Interviewer: The target is an alpha/beta fold hydrolase from Hyphomicrobiales.

Target sequence: MMDKRTYVLVHGAWHGGWCWNRVADRLAAAGHRVFTPTQTGLGERKHLLSAAITPDTFIDDIVNVIDAEELDGVILVGHSFGGRSIAGVADRMPERLRRLVFLDAGLPESGKSNFEQLAPEVRDARIKAAQDFSGGLSMPPPKAAAFGVTDPADAAWLERRLTPHPFATYSLPLVLKNPIANGVPATYIRCVAPAYPNTAKSAEYAHSRADWQYLEIRTGHDAMVTAPAGLAEMLLAVG

Starting nanobody, numbered sequentially along the chain: EVQLVESGGGVVQPGGSLRLSCVASRIPFRLSAMAWYRQTPGNQRDWLATINNVGATKYADSVKGRFTVSRDNAKNTVYLQMNSLRPEDTALYYCRDLFNDYWGQGTLVTVSS

A model of the two together, with the target as the first chain:
Amino acid sequence: MMDKRTYVLVHGAWHGGWCWNRVADRLAAAGHRVFTPTQTGLGERKHLLSAAITPDTFIDDIVNVIDAEELDGVILVGHSFGGRSIAGVADRMPERLRRLVFLDAGLPESGKSNFEQLAPEVRDARIKAAQDFSGGLSMPPPKAAAFGVTDPADAAWLERRLTPHPFATYSLPLVLKNPIANGVPATYIRCVAPAYPNTAKSAEYAHSRADWQYLEIRTGHDAMVTAPAGLAEMLLAVG
Amino acid sequence: EVQLVESGGGVVQPGGSLRLSCVASRIPFRLSAMAWYRQTPGNQRDWLATINNVGATKYADSVKGRFTVSRDNAKNTVYLQMNSLRPEDTALYYCRDLFNDYWGQGTLVTVSS
Repeated sequence: MMDKRTYVLVHGAWHGGWCWNRVADRLAAAGHRVFTPTQTGLGERKHLLSAAITPDTFIDDIVNVIDAEELDGVILVGHSFGGRSIAGVADRMPERLRRLVFLDAGLPESGKSNFEQLAPEVRDARIKAAQDFSGGLSMPPPKAAAFGVTDPADAAWLERRLTPHPFATYSLPLVLKNPIANGVPATYIRCVAPAYPNTAKSAEYAHSRADWQYLEIRTGHDAMVTAPAGLAEMLLAVG
Repeated sequence: EVQLVESGGGVVQPGGSLRLSCVASRIPFRLSAMAWYRQTPGNQRDWLATINNVGATKYADSVKGRFTVSRDNAKNTVYLQMNSLRPEDTALYYCRDLFNDYWGQGTLVTVSS
């Protein structure tokens, strides 16, 4: 067994810490510490959903785990929208991090909202869905197929657990004081079977970064559900 | 222990060429981003070129067009091809594993007429 590592696994939109169960079990079996925090208003914390939840709320959720648990040398993994959260954490406390791992994630541009980085038709559809669903408080979860989860048992498992997502985390900007990753070694893992259009520009950007590690996994967007063994092996290798 | 071993340095006349090699051991080289730096006495190390695990490259303006970084994953080796060498290229040349922050011991390049 190599050095014991600490992993913090940050879920994306509509998900919760529960989405990591299969990956976390494998990392723990390999002898590592694993944390799977649920960001405010999601998953088992859905009772906290409110208009006050912002991108900074999500960053605080993760910073507070790292601080309260006194973690150091953290391998910080962000799936999809969770890429904004982990980028914000690295901006604030890079000295606590060993590595950033962006799993099929959107990469924030400082001063822009997530909506500003989506194709206009995707943005407009999400705004309309939020208005129709909740009067603008939250966005309803998509079907499992939107995440590349097509196995019926996995799709049912996923859809029982997805929860509405706080709208303001998409509509309000994220500001970074430093360049993305803030000197923390960064890995981008792209899901390619099928590719996820909403993060494709971020994946292409990461692919072009000579100082980032770029990896691909042959599965859909929710790799932690559809290819947990392969993803865990990749996370062990980069750790 | 991790080792990065540079070689290929030497004395060359202005306008000449050299090819530096850096052989890595005990790192997951196929996954690494590798970089070349150089240092003159009394100065900080200057970044020259980077190549990531999938072959994306970036160069410092001072060497762009003259230097080429490449890698051979089967040999765990990163190369720096240096053409049109100038006296100001005289320096100790280092390779670095950016992913794990390891450095080699350096290889000396002297460009003199």

Designer: Every structure and every effect on binding here is computed, not measured.

Interviewer: Does mutating the nanobody's phenylalanine 99 to aspartate raise, lower or preserve predicted binding?

Designer: It lowers it. In the parent, Phe99 in CDR3 lies against the target's Arg99, Gln213 and Val238, and its backbone hydrogen-bonds to that arginine. The mutant has no reliable binding pose. A negative charge near arginine sounds attractive, but it probably cannot replace the ring's broad nonpolar surface.

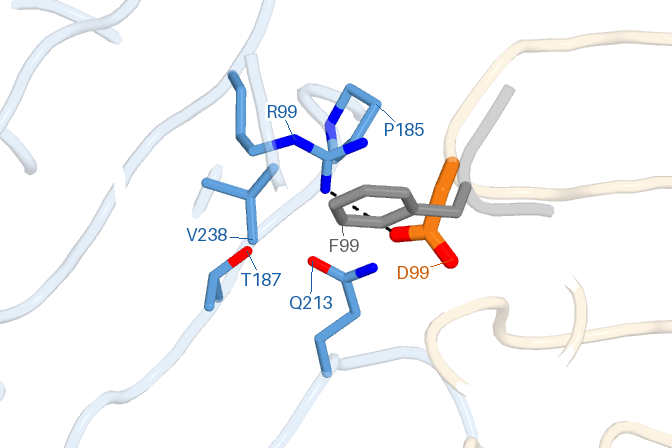
Phenylalanine 99 (old side chain, gray) to aspartate (new, orange), with the target's Arg99, Gln213 and Val238 in blue. These views use one predicted model apiece and draw its polar contacts as dashes; the text counts only contacts that most of the models share.

Interviewer: Would phenylalanine 99 to tyrosine be a gain or a loss?

Designer: A large predicted loss. Tyrosine keeps the ring and adds only a hydroxyl, yet the complex becomes uncertain. The spot among the target's Arg99, Gln213 and Val238 may lack room or a partner for that polar tip.

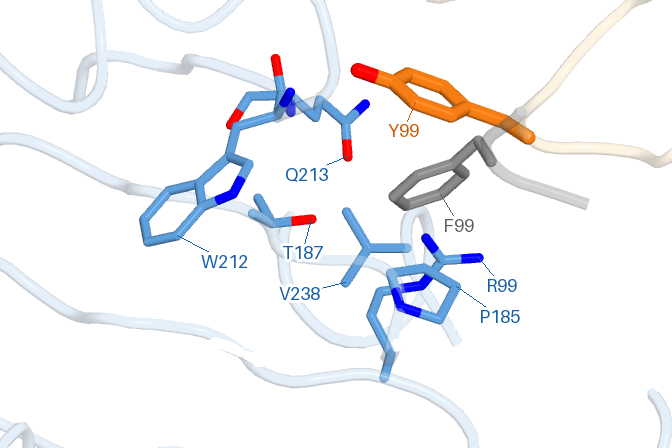
Phenylalanine 99 to tyrosine, near the target's Arg99, Trp212, Gln213 and Val238.

Interviewer: With phenylalanine 99 changed to serine, would the nanobody lose its grip?

Designer: Yes, its predicted grip loosens greatly, and no convincing pose remains. Serine is small and polar, so it likely leaves bare the target surface that the ring covers.

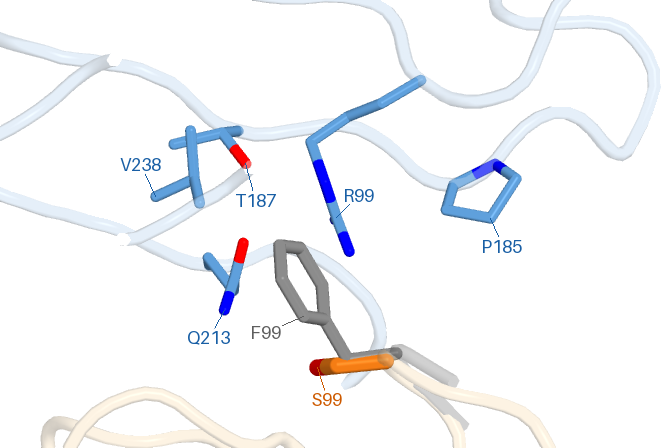
Phenylalanine 99 to serine, with the target's Arg99, Gln213 and Val238.

Interviewer: Is asparagine 52 to tyrosine a neutral change?

Designer: No, it's predicted to be very detrimental. The parent's Asn52, in CDR2, hydrogen-bonds to the backbone of the target's Arg209 and Trp212. It also rests on Ala210, to which it makes a backbone-to-backbone bond. The mutant cannot be placed with confidence, and I suspect a bulky ring cannot mimic a compact amide against this loop.

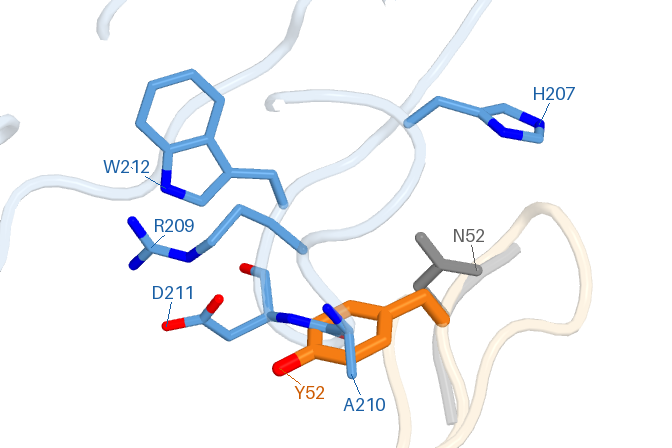
Asparagine 52 to tyrosine, overlaid on the parent's pose beside the target's Arg209, Ala210 and Trp212.

Interviewer: Should I expect asparagine 53 to tyrosine to boost binding?

Designer: No, expect a steep decline. Asn53, also in CDR2, sits against the target's Gln213 and hydrogen-bonds to the backbone of Tyr214, both in a strand. With tyrosine there is no dependable pose. Asparagine's size and shape may be what let it lie along that strand.

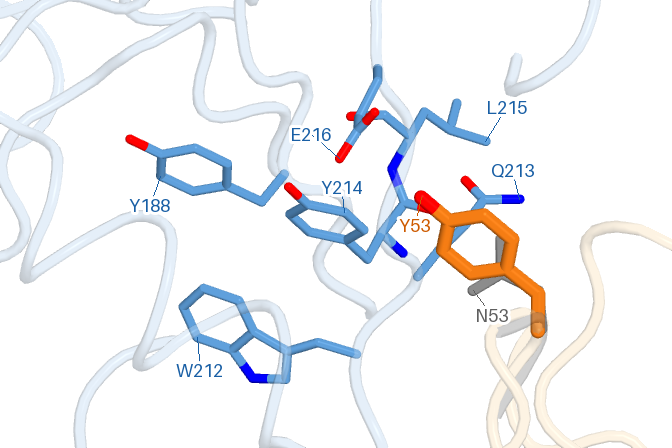
Asparagine 53 to tyrosine, overlaid on the parent's pose near the target's Gln213 and Tyr214.

Interviewer: Does asparagine 100 to glutamine raise, lower or preserve binding?

Designer: It lowers predicted binding sharply. The parent's Asn100, in CDR3, hydrogen-bonds to the target's Arg99, whereas the mutant's placement is uncertain. Glutamine offers the same amide one carbon farther out, which suggests that reach matters as well as chemistry.

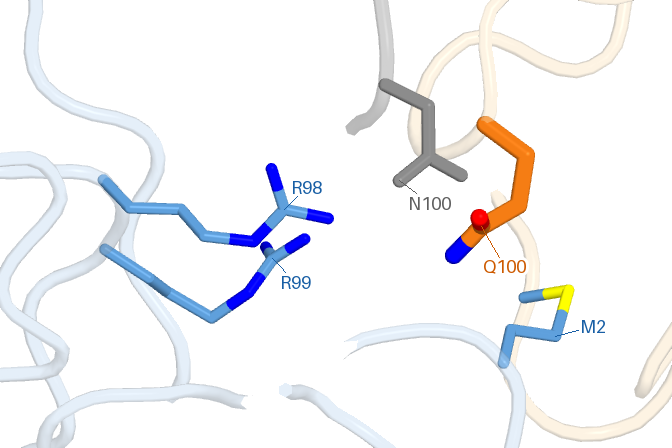
Asparagine 100 to glutamine, with the target's Arg98 and Arg99.

Interviewer: Is phenylalanine 99 to threonine a gain or a loss?

Designer: A predicted loss, again without a trustworthy pose. Threonine has a methyl group but is still short and polar, so it is probably a poor substitute for the ring against the target's Arg99, Gln213 and Val238.

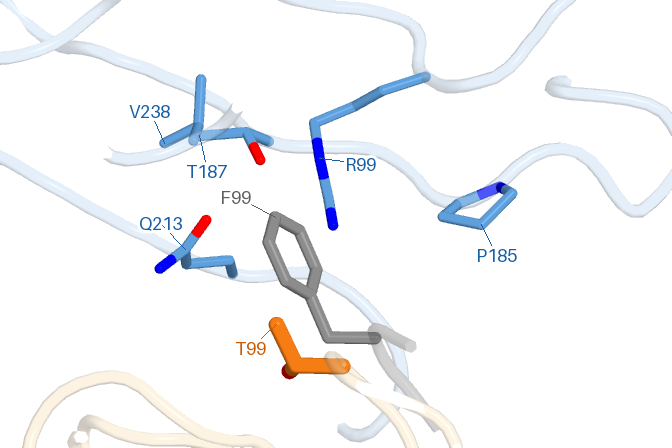
Phenylalanine 99 to threonine, near the target's Arg99, Gln213 and Val238.

Interviewer: Would lysine 58 to alanine loosen the nanobody's grip?

Designer: No, its predicted grip stays about the same. Either residue at this CDR2 position only grazes the target's Ala210, so lysine's charge seems dispensable. Elsewhere, the nanobody's Phe99 gains contact with the target's Trp212, while Asn100 loses its hydrogen bond to the target's Arg99. The parent keeps its lysine.

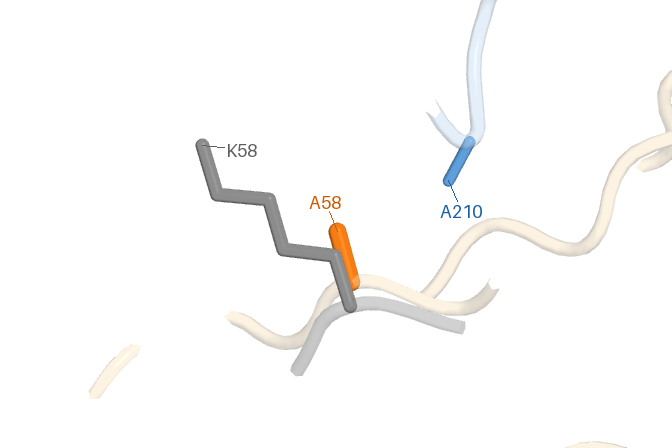
Lysine 58 to alanine, with the target's Ala210.

Interviewer: Is leucine 98 to tyrosine neutral for binding?

Designer: No, it's detrimental in the prediction. The nanobody's Leu98, in CDR3, leans on the target's Asp211. Tyrosine could in principle hydrogen-bond to an aspartate, but no credible pose emerges. The larger, stiffer side chain may not fit there.

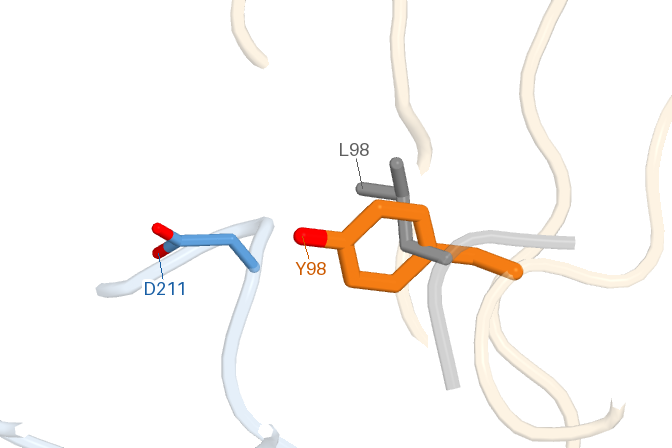
Leucine 98 to tyrosine, beside the target's Asp211.

Interviewer: Should I expect a boost from lysine 58 to isoleucine?

Designer: No, expect a large decline, with the pose in doubt. Lys58 only brushes the target's Ala210, and alanine is tolerated here, so the contacts don't explain this.

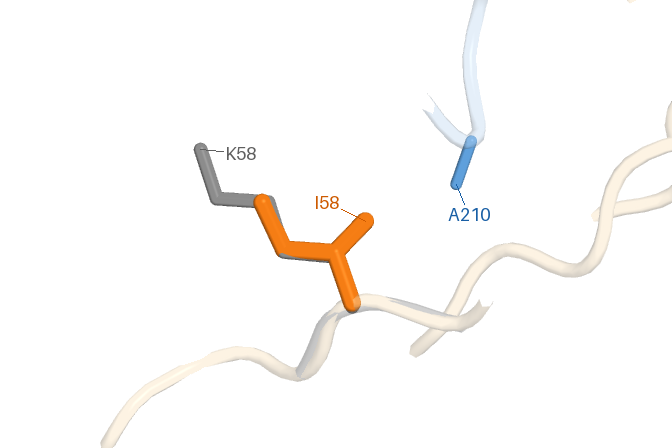
Lysine 58 to isoleucine, near the target's Ala210.

Interviewer: What does asparagine 52 to leucine do to binding?

Designer: It is predicted to lower it greatly, leaving no reliable pose. Leucine is close to asparagine in size, but its side chain cannot hydrogen-bond to the backbone of the target's Arg209 and Trp212. Taken with the tyrosine mutant, that points to the amide itself being important.

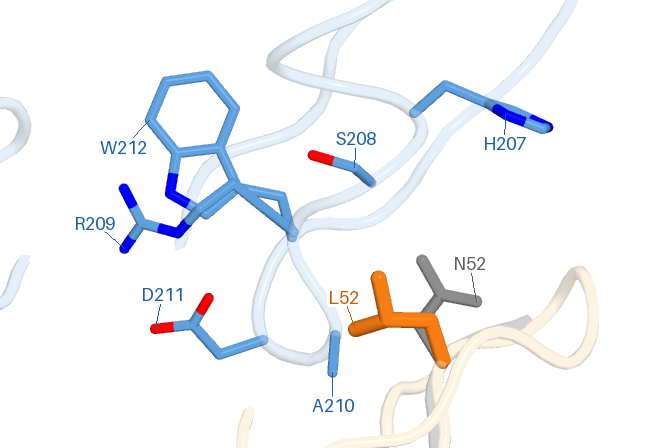
Asparagine 52 to leucine, overlaid on the parent's pose beside the target's Arg209, Ala210 and Trp212.

Interviewer: Would asparagine 53 to arginine be a gain or a loss?

Designer: A heavy predicted loss, and the complex is again uncertain. Arginine has plenty of hydrogen-bond donors, but they sit at the end of a long, charged chain. It probably cannot reproduce asparagine's close fit to the target's Gln213 and Tyr214.

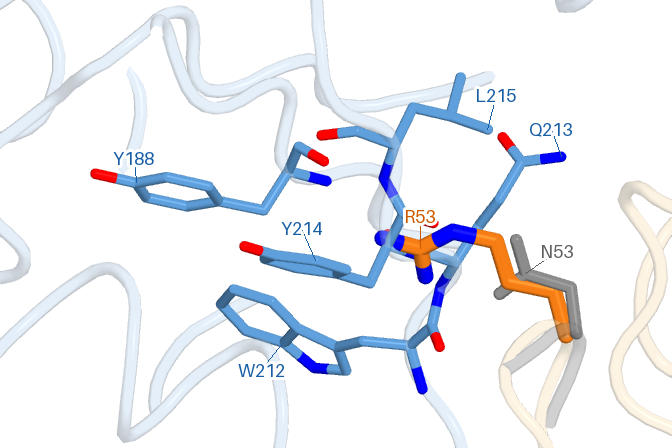
Asparagine 53 to arginine, overlaid on the parent's pose near the target's Gln213 and Tyr214.

Interviewer: With isoleucine 51 changed to leucine, would the nanobody lose its grip?

Designer: No, its predicted grip tightens, and this mutant becomes the parent. Both residues make only glancing contact with the target's Ala210, so the contacts don't account for the gain. Moving the side chain's branch point might help CDR2 settle next to Asn52, but that is a guess.

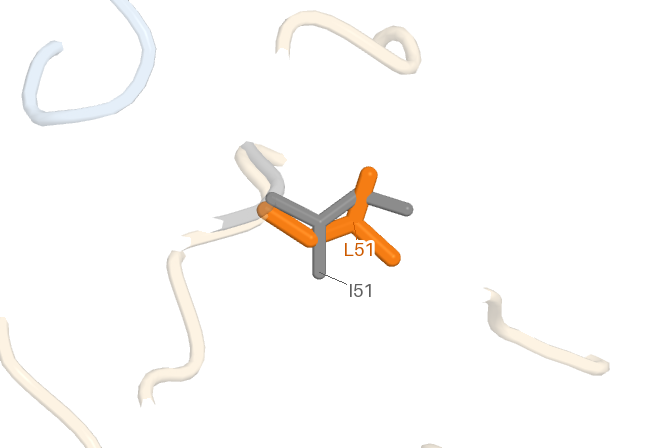
Isoleucine 51 to leucine, with no target residue close enough to be drawn.

Interviewer: Is phenylalanine 99 to methionine a neutral change?

Designer: No, it's predicted to be beneficial, and it is carried forward alongside Leu51. In the current parent, Phe99 touches the target's Arg99, Pro185, Gln213 and Val238. Methionine keeps the first three, giving up Val238 and the backbone hydrogen bond to that arginine, so added contacts are not the explanation. Given the aspartate, tyrosine, serine and threonine mutants, I infer that this spot prefers a sizeable nonpolar side chain, and that a flexible one may fit more comfortably.

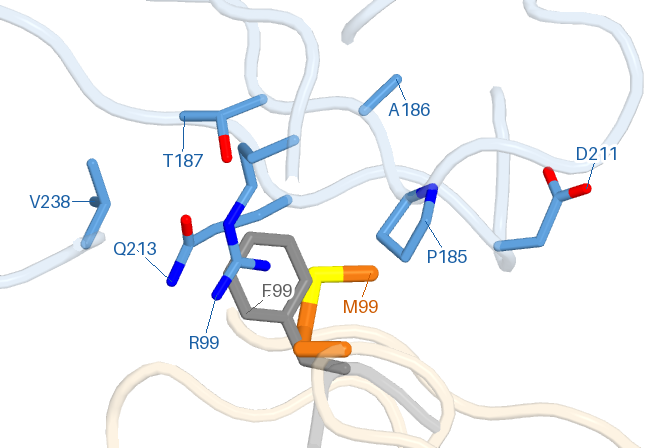
Phenylalanine 99 to methionine, among the target's Arg99, Pro185, Gln213 and Val238.

Interviewer: Should I expect alanine 33 to valine to boost binding?

Designer: Yes, a boost is predicted, and this mutant becomes the parent. Ala33, in CDR1, hardly reaches the target's Ala210 and Asp211. Valine sits against Asp211 and Gln213, and the nanobody's Met99 gains contact with the target's Ala186. The two extra methyl groups likely fill a small gap, since even polar residues offer carbon surface to rest against.

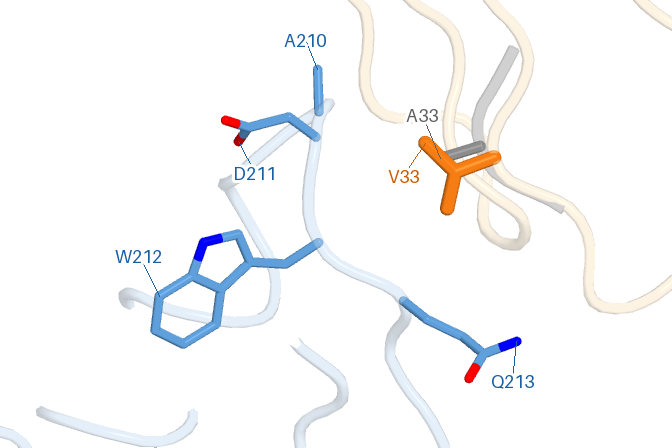
Alanine 33 to valine, with the target's Ala210, Asp211 and Gln213.

Interviewer: Does asparagine 53 to serine raise, lower or preserve binding?

Designer: It lowers predicted binding by a wide margin, so the parent keeps Asn53. Serine still hydrogen-bonds to the backbone of the target's Tyr214 but loses the contact with Gln213. The neighboring Asn52 also loses its backbone bond to the target's Ala210. With tyrosine and arginine also faring badly, it seems position 53 needs the right size as well as a hydrogen bond.

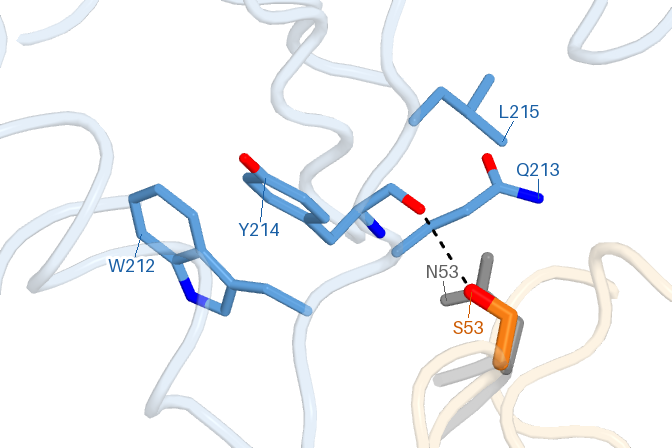
Asparagine 53 to serine, beside the target's Gln213 and Tyr214.

Interviewer: Which design comes out best overall?

Designer: The one combining isoleucine 51 to leucine, phenylalanine 99 to methionine and alanine 33 to valine. Its predicted binding is far better than the starting nanobody's, and its interface is modelled with confidence.

Final sequence: EVQLVESGGGVVQPGGSLRLSCVASRIPFRLSVMAWYRQTPGNQRDWLATLNNVGATKYADSVKGRFTVSRDNAKNTVYLQMNSLRPEDTALYYCRDLMNDYWGQGTLVTVSS

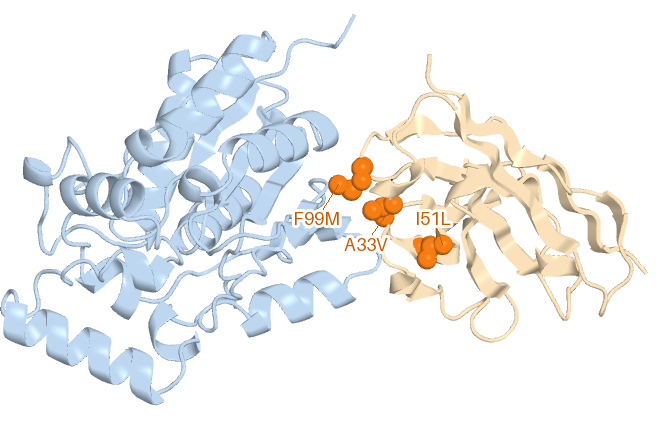
The final complex, with the target pale blue, the nanobody pale orange and the mutated side chains Val33, Leu51 and Met99 as orange spheres.

Interviewer: What does this target want from a binder?

Designer: The predictions favor a close fit along the target's stretch from Arg209 to Tyr214. The nanobody's Asn52 and Asn53 hydrogen-bond to its backbone, and every replacement tried for either costs heavily. Around them, Thr50, Val54, Ala56 and Leu98 provide packing, and the backbone of Leu31 bonds to the target's Gln213. Valine is preferred to alanine at nanobody position 33, and leucine to isoleucine at 51.

On the adjoining patch, they favor a long, flexible, nonpolar side chain at nanobody position 99. In the final design, Met99 lies against the target's Arg99, Pro185, Ala186 and Gln213, with its backbone bond to the arginine restored. Beside it they favor a short amide, Asn100, which now bonds to the target's Arg98 and Arg99.

They argue against polar or charged side chains at nanobody position 99, a longer amide at 100, isoleucine at 58, and tyrosine at 52, 53 or 98. The predicted gains come from modest swaps between nonpolar residues that leave the hydrogen-bonding asparagines in place.